# Interface edits in a minibinder for OsmC

The target is osmotically inducible protein OsmC from Sphingobacteriaceae.

Target sequence: MDEIKITIGKEKYRTEVHINQHNLIADEPVEVGGTDLGPKPTSILLSALGTCKAMTMRMYADQKQWPLDAVEIILSSEVVKSTQQQTTYIRCTVKLFGDLDEVQKERIFKVGDKCPVQKILSNPVIIESNMLQ

Starting binder sequence: GGGDEDEDIAEVAADLFDDGIFYRWLYMIFQTYDVDNEEVREQMRREAREAIRDYLADYGDEDSEEFEEALEIAVRVFEENEEELAEAIRRQ

Structure prediction before any mutation:
């Protein structure tokens, strides 16, 4: 089980992310008062989805022994509000590299939807927060 | 037959997990499943069968008796390893 620890001090808004032995820096853009030393939280969220989809496609092609050389995924999001709800649209555009026919490409592309992060994001999520004294 | 692009599909099925690549694929797609819930385990088994069918599809004619026999062999291999997979998922 991963240990995930986030810390931010008084600096706006350099944030340290520790995941087991791995370290990342998050921040905000200068336009909103950050120091742009790392990606903003919503971009990290989209990155989690993109990397998960890419790894899933890589693993699928490997087990099929299909010659996938690389995967590139471009992600963006848009929030649309109505009087009753807020909907976030996440758009993924996938490019596949390799000596693959169109059937192979379509199958690799579709299997990306099986990635666990997409399953998490497309189902209800309950977030519970507690404060330590 | 000769030239044998089907290359003994029953042997491919029996060796399903030999190189670990297909096992890691199943782990990837099931890693968020609640393996202690019996309804979820039944869903996993159905999806694993479909994944195995897709895996074997490059080795033979899906409508043949040989294919169905190989599918049942591979499903049996999965069943023999199902609890190890479930434990790996539970442990993460």
């Amino acid at each position: 089980m991963d240990e995930i620890k986030i810390t931010i001090g008084k600096e706006k808004y350099r944030t340290e992310v520790h995941i087991n032995q791995h370290n990342l820096i998050a921040d905000e853009p200068v336009e909103v008062g950050g120091t742009d030393l790392g990606p903003k939280p919503t971009s990290i969220l989209l990155s989690a989805l993109g990397t998960c989809k890419a790894m899933t496609m890589r693993m699928y092609a490997d087990q099929k022994q299909w010659p996938l050389d690389a995967v590139e995924i471009i992600l963006s999001s848009e929030v649309v509000k109505s009087t009753q709800q807020q909907t976030t649209y996440i758009r993924c555009t996938v490019k596949l590299f390799g000596d693959l026919d169109e059937v192979q490409k379509e199958r690799i592309f579709k299997v990306g939807d099986k990635c666990p992060v997409q399953k998490i994001l497309s189902n209800p999520v309950i977030i519970e927060s507690n404060m330590l004294q | 037959g000769g030239g044998d692009e089907d290359e003994d599909i029953a042997e491919v099925a029996a060796d399903l997990f030999d190189d670990g690549i297909f096992y890691r694929w199943l782990y990837m797609i099931f890693q968020t499943y609640d393996v202690d819930n019996e309804e979820v385990r039944e869903q996993m088994r159905r999806e694993a069968r479909e994944a195995i069918r897709d895996y074997l599809a490059d080795y033979g004619d899906e409508d043949s008796e040989e294919f169905e026999e190989a599918l049942e062999i591979a499903v049996r291999v999965f069943e023999e390893n199902e609890e190890e997979l479930a434990e790996a998922i539970r442990r993460q």

All structures and changes in binding described here are predicted, not measured.

## Binder helices 2 and 3

For the first mutant, Arg53→Glu, the predicted binding outlook is neutral, and the starting design remains the current lead. Position 53 lies in binder helix 3, where neither side chain keeps a steady contact with the target. The neighbouring binder Asp54 gains a salt bridge to target Lys64, with no evident benefit. The charge reversal is probably tolerated because the side chain has no partner on the target.

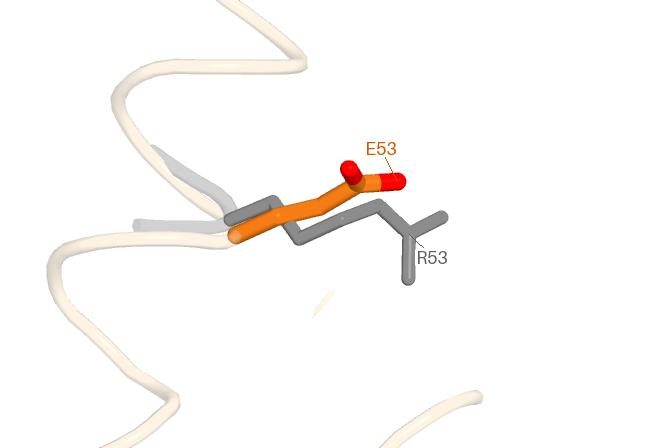
Arg53→Glu, with the old side chain in gray and the new one in orange; target residues, blue in other close-ups, are too distant to appear. Only one of the repeated predictions is pictured each time, with dashes for its possible hydrogen bonds; the text follows the consensus of the predictions, so the two can differ.

Of the current lead and the Ile29→Glu mutant, the lead is predicted to be the better binder by far, and it is kept. Ile29, in helix 2, hydrogen-bonds through its backbone to target Lys119, whereas the mutant cannot be placed reliably on the target. Glutamate has the same backbone groups, so the cause may be the exchange of a branched hydrophobic side chain for a charged one.

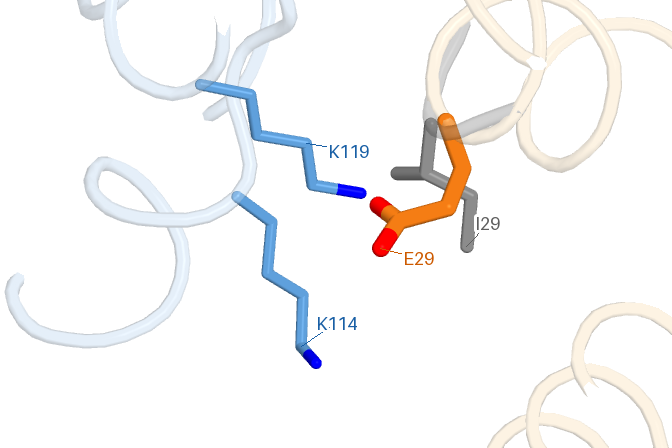
Ile29→Glu laid onto the earlier design's pose, beside target Lys114 and Lys119.

According to the prediction, Trp25→Ser + Thr32→Val makes the binder far worse at holding the target, and both edits are dropped. In the lead, Trp25 of helix 2 lies against target Thr56, Met59, Tyr60, Gln63 and Val111, while Thr32, in the following loop, touches target Pro116 and Ile120. The mutant has no well-defined bound position. Serine is too small to cover the surface that tryptophan spans, which is a plausible cause, although the effect of the valine cannot be separated from it.

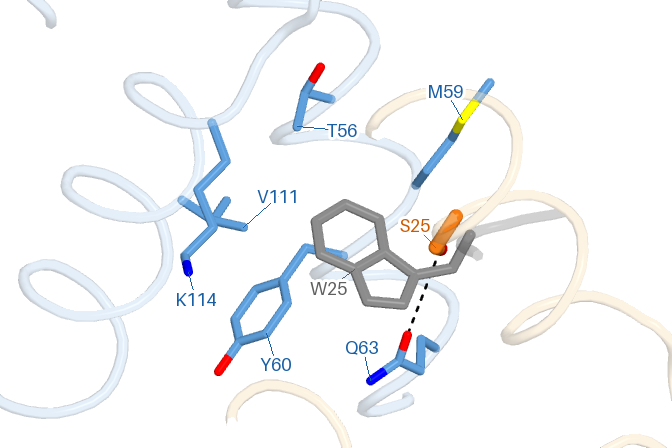
Trp25→Ser with target Thr56, Met59, Tyr60, Gln63, Val111 and Lys114.

The computed outlook for Gln31→Phe + Tyr55→Asn + Asp58→Tyr is strongly negative, so the lead stands. Before the edits, Gln31 in helix 2 rests on target Pro116, and Tyr55 in helix 3 rests on target Gln63. Binder Asp58, further along helix 3, forms a salt bridge with target Lys64 and a hydrogen bond with target Trp66. No dependable complex emerges for the mutant. Tyrosine cannot replace the charge of the aspartate, but any of the three edits could contribute.

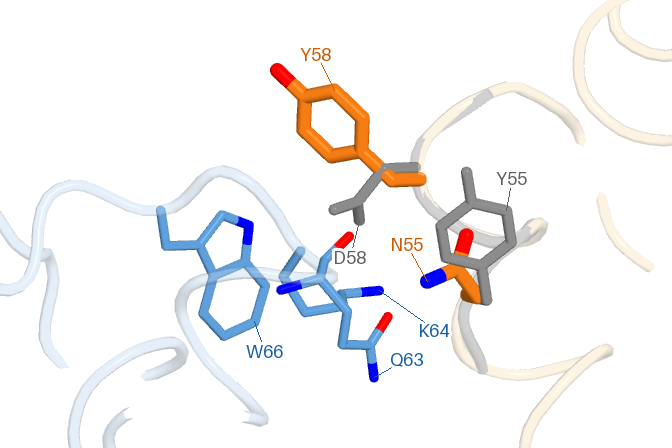
Asp58→Tyr and Tyr55→Asn laid onto the earlier design's pose, with target Gln63, Lys64 and Trp66.

Between the current lead and Ile21→Pro + Tyr55→His, the better predicted binder is the mutant, which becomes the lead. Ile21, in helix 2, touches target Asp62 and Gln63, and the proline retains only the latter contact. Where binder Tyr55 simply leans on target Gln63, the histidine hydrogen-bonds to both its backbone and its side chain. Binder Asp58 also settles against target Trp66. An imidazole ring suits these polar partners, and proline may stiffen the local backbone, but the gain belongs to the pair of edits.

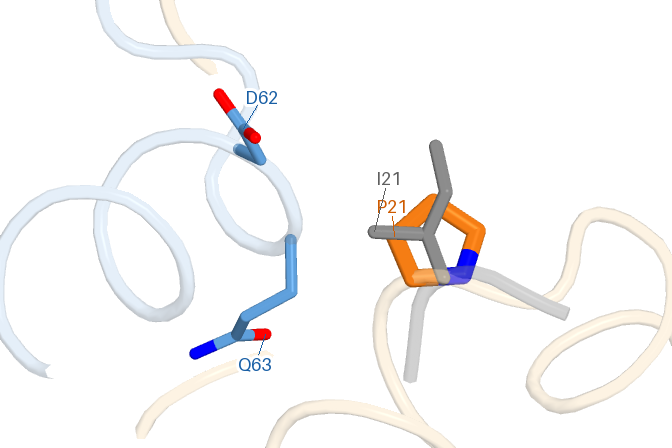
Ile21→Pro beside target Asp62 and Gln63.

## The binder's C-terminus and positions 25 and 57

Gln92→Phe is predicted to leave the binder no better or worse at holding the target, and it is not carried forward. The C-terminal glutamine only grazes target Met1 in the current lead, and the phenylalanine finds no lasting contact. A larger hydrophobic group apparently adds little at a chain end with nothing to rest against.

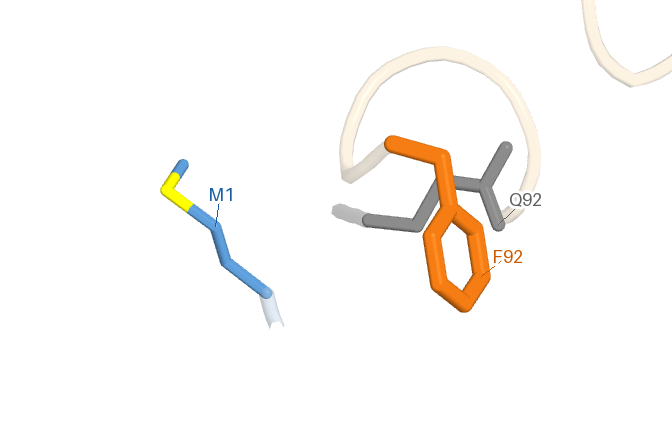
Gln92→Phe near target Met1.

For Trp25→Met, the modelled binding outlook is strongly negative, and the lead is unchanged. The tryptophan here spans target Thr56, Met59, Tyr60, Gln63, Val111 and Lys114. With methionine, the binder has no convincing placement on the target. This single edit suggests that hydrophobic character alone is insufficient at position 25, where a thin, flexible chain may be a poor substitute for a flat, rigid ring.

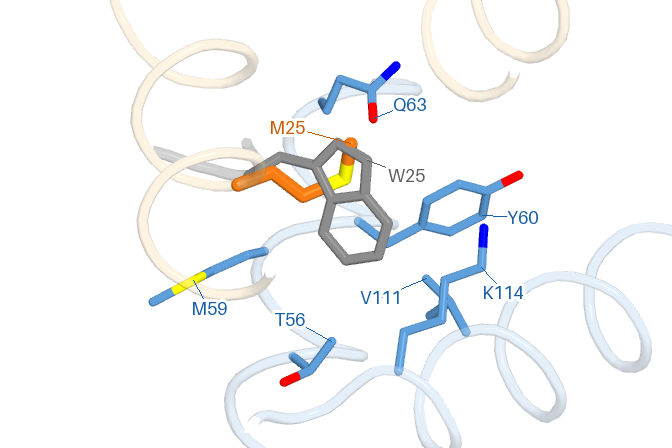
Trp25→Met with target Thr56, Met59, Tyr60, Gln63, Val111 and Lys114.

Of the current lead and the Ala57→Glu mutant, the mutant is expected to bind better, and it takes over as lead. Ala57, in helix 3, makes no steady contact, whereas the glutamate reaches target Arg107 and forms a salt bridge. Binder Asp58 loses its packing against target Trp66 in this model. The likeliest reading is that giving a previously unused position a complementary charge outweighs that loss.

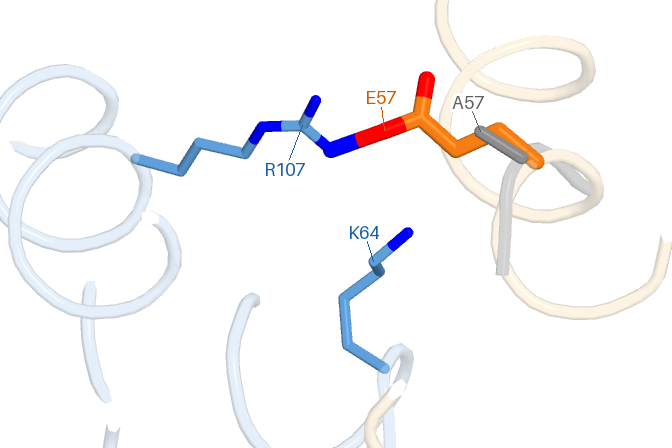
Ala57→Glu with target Lys64 and Arg107.

According to the prediction, Trp25→Phe + Ala74→Gly + Val77→Ala makes the binder better at holding the target, and all three edits enter the lead. The phenylalanine keeps contact with target Met59, Tyr60, Gln63 and Val111 but gives up target Thr56 and Lys114. Nearby, binder Phe22 comes to rest on target Gln63, and binder Met28 on target Cys52. Positions 74 and 77, in binder helix 4, have no steady target contact before or after.

The smaller ring may preserve aromatic packing while letting helix 2 seat more snugly. The helix 4 edits could also act through the binder's own fold, so the phenylalanine cannot be credited alone.

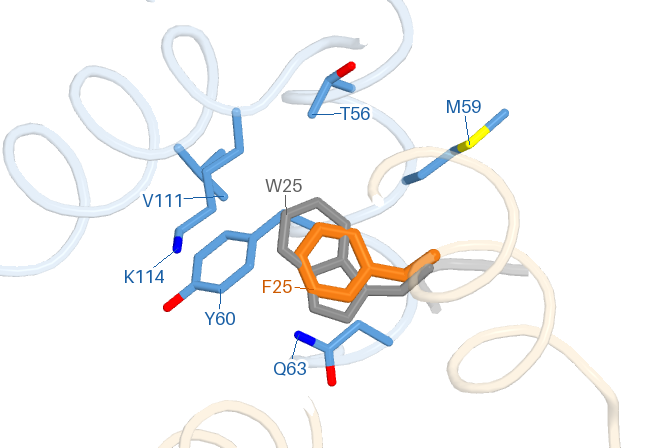
Trp25→Phe with target Thr56, Met59, Tyr60, Gln63, Val111 and Lys114.

## The polar face of binder helix 3

The predicted outlook for Gln31→Glu + Glu57→Asp + Tyr59→Leu is negative, and the mutant is set aside. Binder position 31 still touches target Pro116, while the leucine loses the tyrosine's faint contact with target Gln65. The shorter acid at binder position 57 keeps the salt bridge to target Arg107 and adds one to target Lys64, but binder Asp54 loses its own bridge to that lysine. The new pairing may therefore only displace an existing one, although the other edits could equally account for the decline.

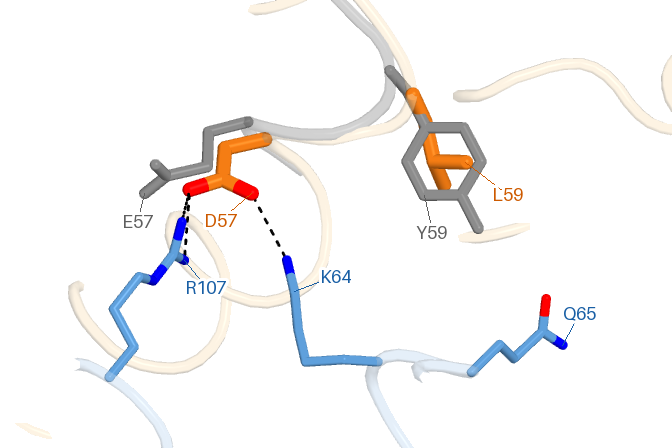
Glu57→Asp and Tyr59→Leu with target Lys64, Gln65 and Arg107.

Between the current lead and His55→Tyr + Arg91→Val, neither is predicted to be the better binder, so the lead is retained. Restoring tyrosine exchanges the hydrogen bonds to target Gln63 for simple packing. In helix 4, Arg91 only brushes target Met1, whereas the valine forms a hydrogen bond with it, backbone to backbone. Either these changes offset each other, or the histidine's hydrogen bonds matter less than the structure suggests.

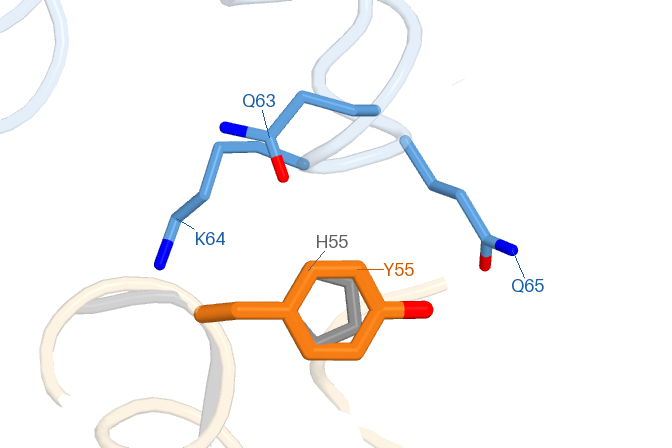
His55→Tyr with target Gln63, Lys64 and Gln65.

Asp54→Phe + Gln92→Ile is computed to make the binder far worse at holding the target, and it is discarded. In the lead, Asp54 lies against target Tyr60 and hydrogen-bonds to it, makes a backbone hydrogen bond to target Lys64, and forms salt bridges with target Lys64 and Arg107. Binder Gln92 scarcely reaches target Met1. The mutant yields no reliable bound arrangement. Because position 92 tolerates phenylalanine, loss of the aspartate's polar network is the more likely cause, though this mutant does not isolate it.

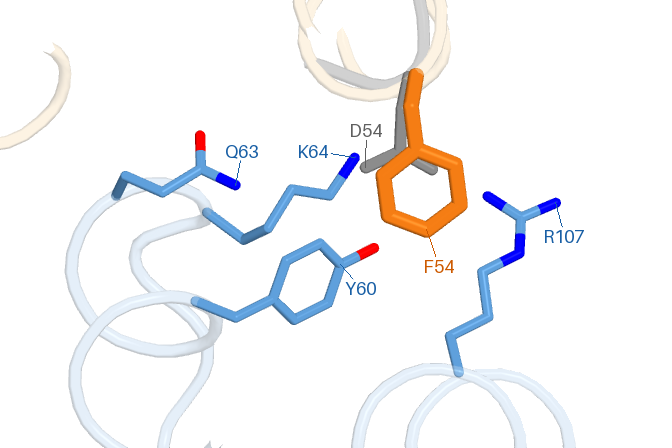
Asp54→Phe laid onto the earlier design's pose, with target Tyr60, Gln63, Lys64 and Arg107.

For Pro21→Leu + Asp54→Tyr + His55→Thr, the expected binding outlook is strongly negative, and the lead stays. The leucine touches target Asp62 as well as Gln63. The threonine hydrogen-bonds to target Gln63 and, through its own backbone, to target Lys64, but lacks the histidine's bond to the target Gln63 backbone. Binder Tyr54 keeps the backbone bond to target Lys64 and leans on target Arg107, yet the salt bridges and the contacts with target Tyr60 disappear. This again points to a need for an acid at position 54, although the three edits are tested together.

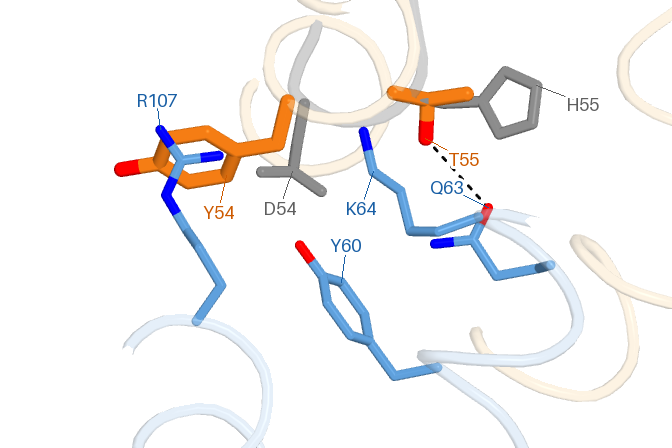
Asp54→Tyr and His55→Thr with target Tyr60, Gln63, Lys64 and Arg107.

## The surfaces around target Pro116 and Gln63

Of the current lead and the Met28→Leu mutant, the lead is predicted to bind far better and is kept. Met28, in helix 2, fits against target Cys52, Thr56, Met59 and Pro116. Leucine retains all of these except target Cys52. The penalty is large for so modest a change in contacts, which may mean that this site needs the reach and flexibility of an unbranched side chain.

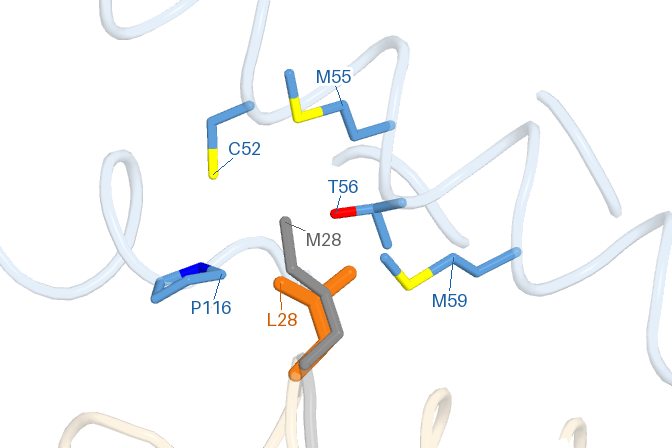
Met28→Leu with target Cys52, Met55, Thr56, Met59 and Pro116.

According to the prediction, Phe22→Val + Asp58→Arg greatly weakens the binder's hold on the target, and neither edit is adopted. The valine in helix 2 hardly reaches target Gln63, on which the phenylalanine rests. The arginine lies against target Gln65, giving up the aspartate's salt bridge to target Lys64 and its hydrogen bond and packing with target Trp66.

The changes also spread. Binder Asp54 loses its contacts with target Tyr60 and trades its backbone bond to target Lys64 for packing. New contacts from binder Pro21 to target Asp62, and from binder Glu47 to target Lys114 by a salt bridge, do not compensate. A positive charge near target Lys64 may displace helix 3, though the smaller side chain at position 22 could share the blame.

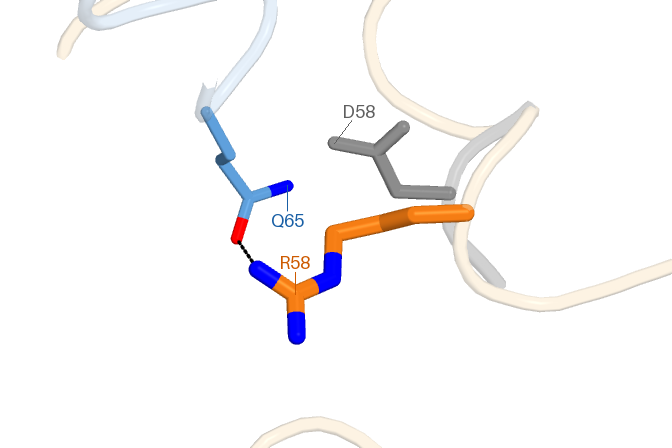
Asp58→Arg beside target Gln65, with the old binder laid onto the new pose.

The modelled outlook for Thr32→Trp + His55→Gln is strongly negative, leaving the lead in place. In the loop after helix 2, the threonine touches target Pro116 and Ile120, whereas the tryptophan reaches only the latter. The glutamine keeps the hydrogen bond to the backbone of target Gln63, but the bond to its side chain gives way to packing. Since the earlier mutant restoring binder Tyr55 is about neutral without those bonds, excess bulk at position 32 is a reasonable but unconfirmed explanation.

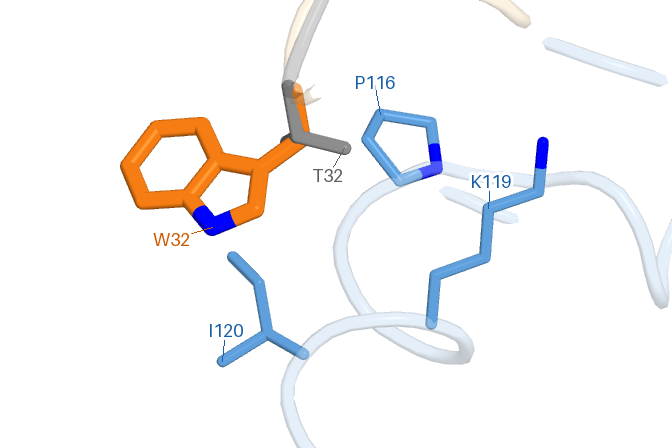
Thr32→Trp with target Pro116, Lys119 and Ile120.

## The whole interface

The best design overall carries Ile21→Pro + Trp25→Phe + Tyr55→His + Ala57→Glu + Ala74→Gly + Val77→Ala. It is predicted to bind far better than the starting design, and its interface is modelled with confidence.

Final binder sequence: GGGDEDEDIAEVAADLFDDGPFYRFLYMIFQTYDVDNEEVREQMRREAREAIRDHLEDYGDEDSEEFEEALEIGVRAFEENEEELAEAIRRQ

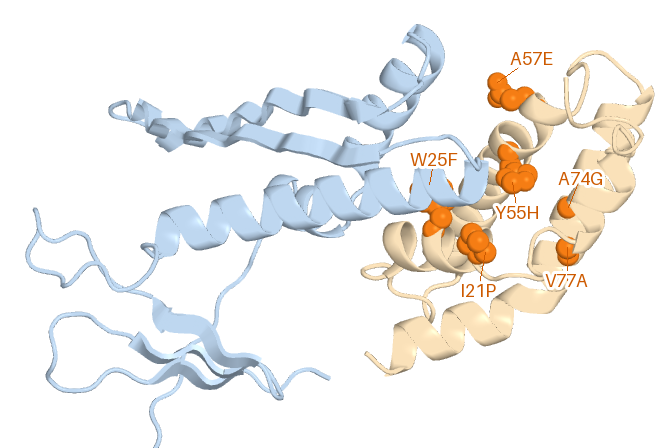
The final complex, with the target in pale blue, the binder in pale orange and the side chains that differ from the start as orange spheres.

The predictions favor closely fitted packing from binder helix 2. Position 25 appears to need an aromatic ring against target Met59, Tyr60, Gln63 and Val111, with phenylalanine in the best design. Position 28 does better with methionine, which reaches target Cys52, than with leucine. Binder Ile29 and the small Thr32 are worth retaining near target Lys114, Pro116 and Ile120.

On helix 3, the predictions favor acids facing target Lys64 and Arg107: aspartate at binder positions 54 and 58, and glutamate at 57, the only one of these supported by a single edit. Binder Pro21 and His55 are favored as a pair around target Gln63, while edits at binder positions 53 and 92 make little difference on their own.

The clearest choices to avoid in the binder are methionine at 25, leucine at 28 and glutamate at 29. Combined edits also argue, less directly, against serine at 25, tryptophan at 32, an aromatic ring at 54 and loss of the acid at 58.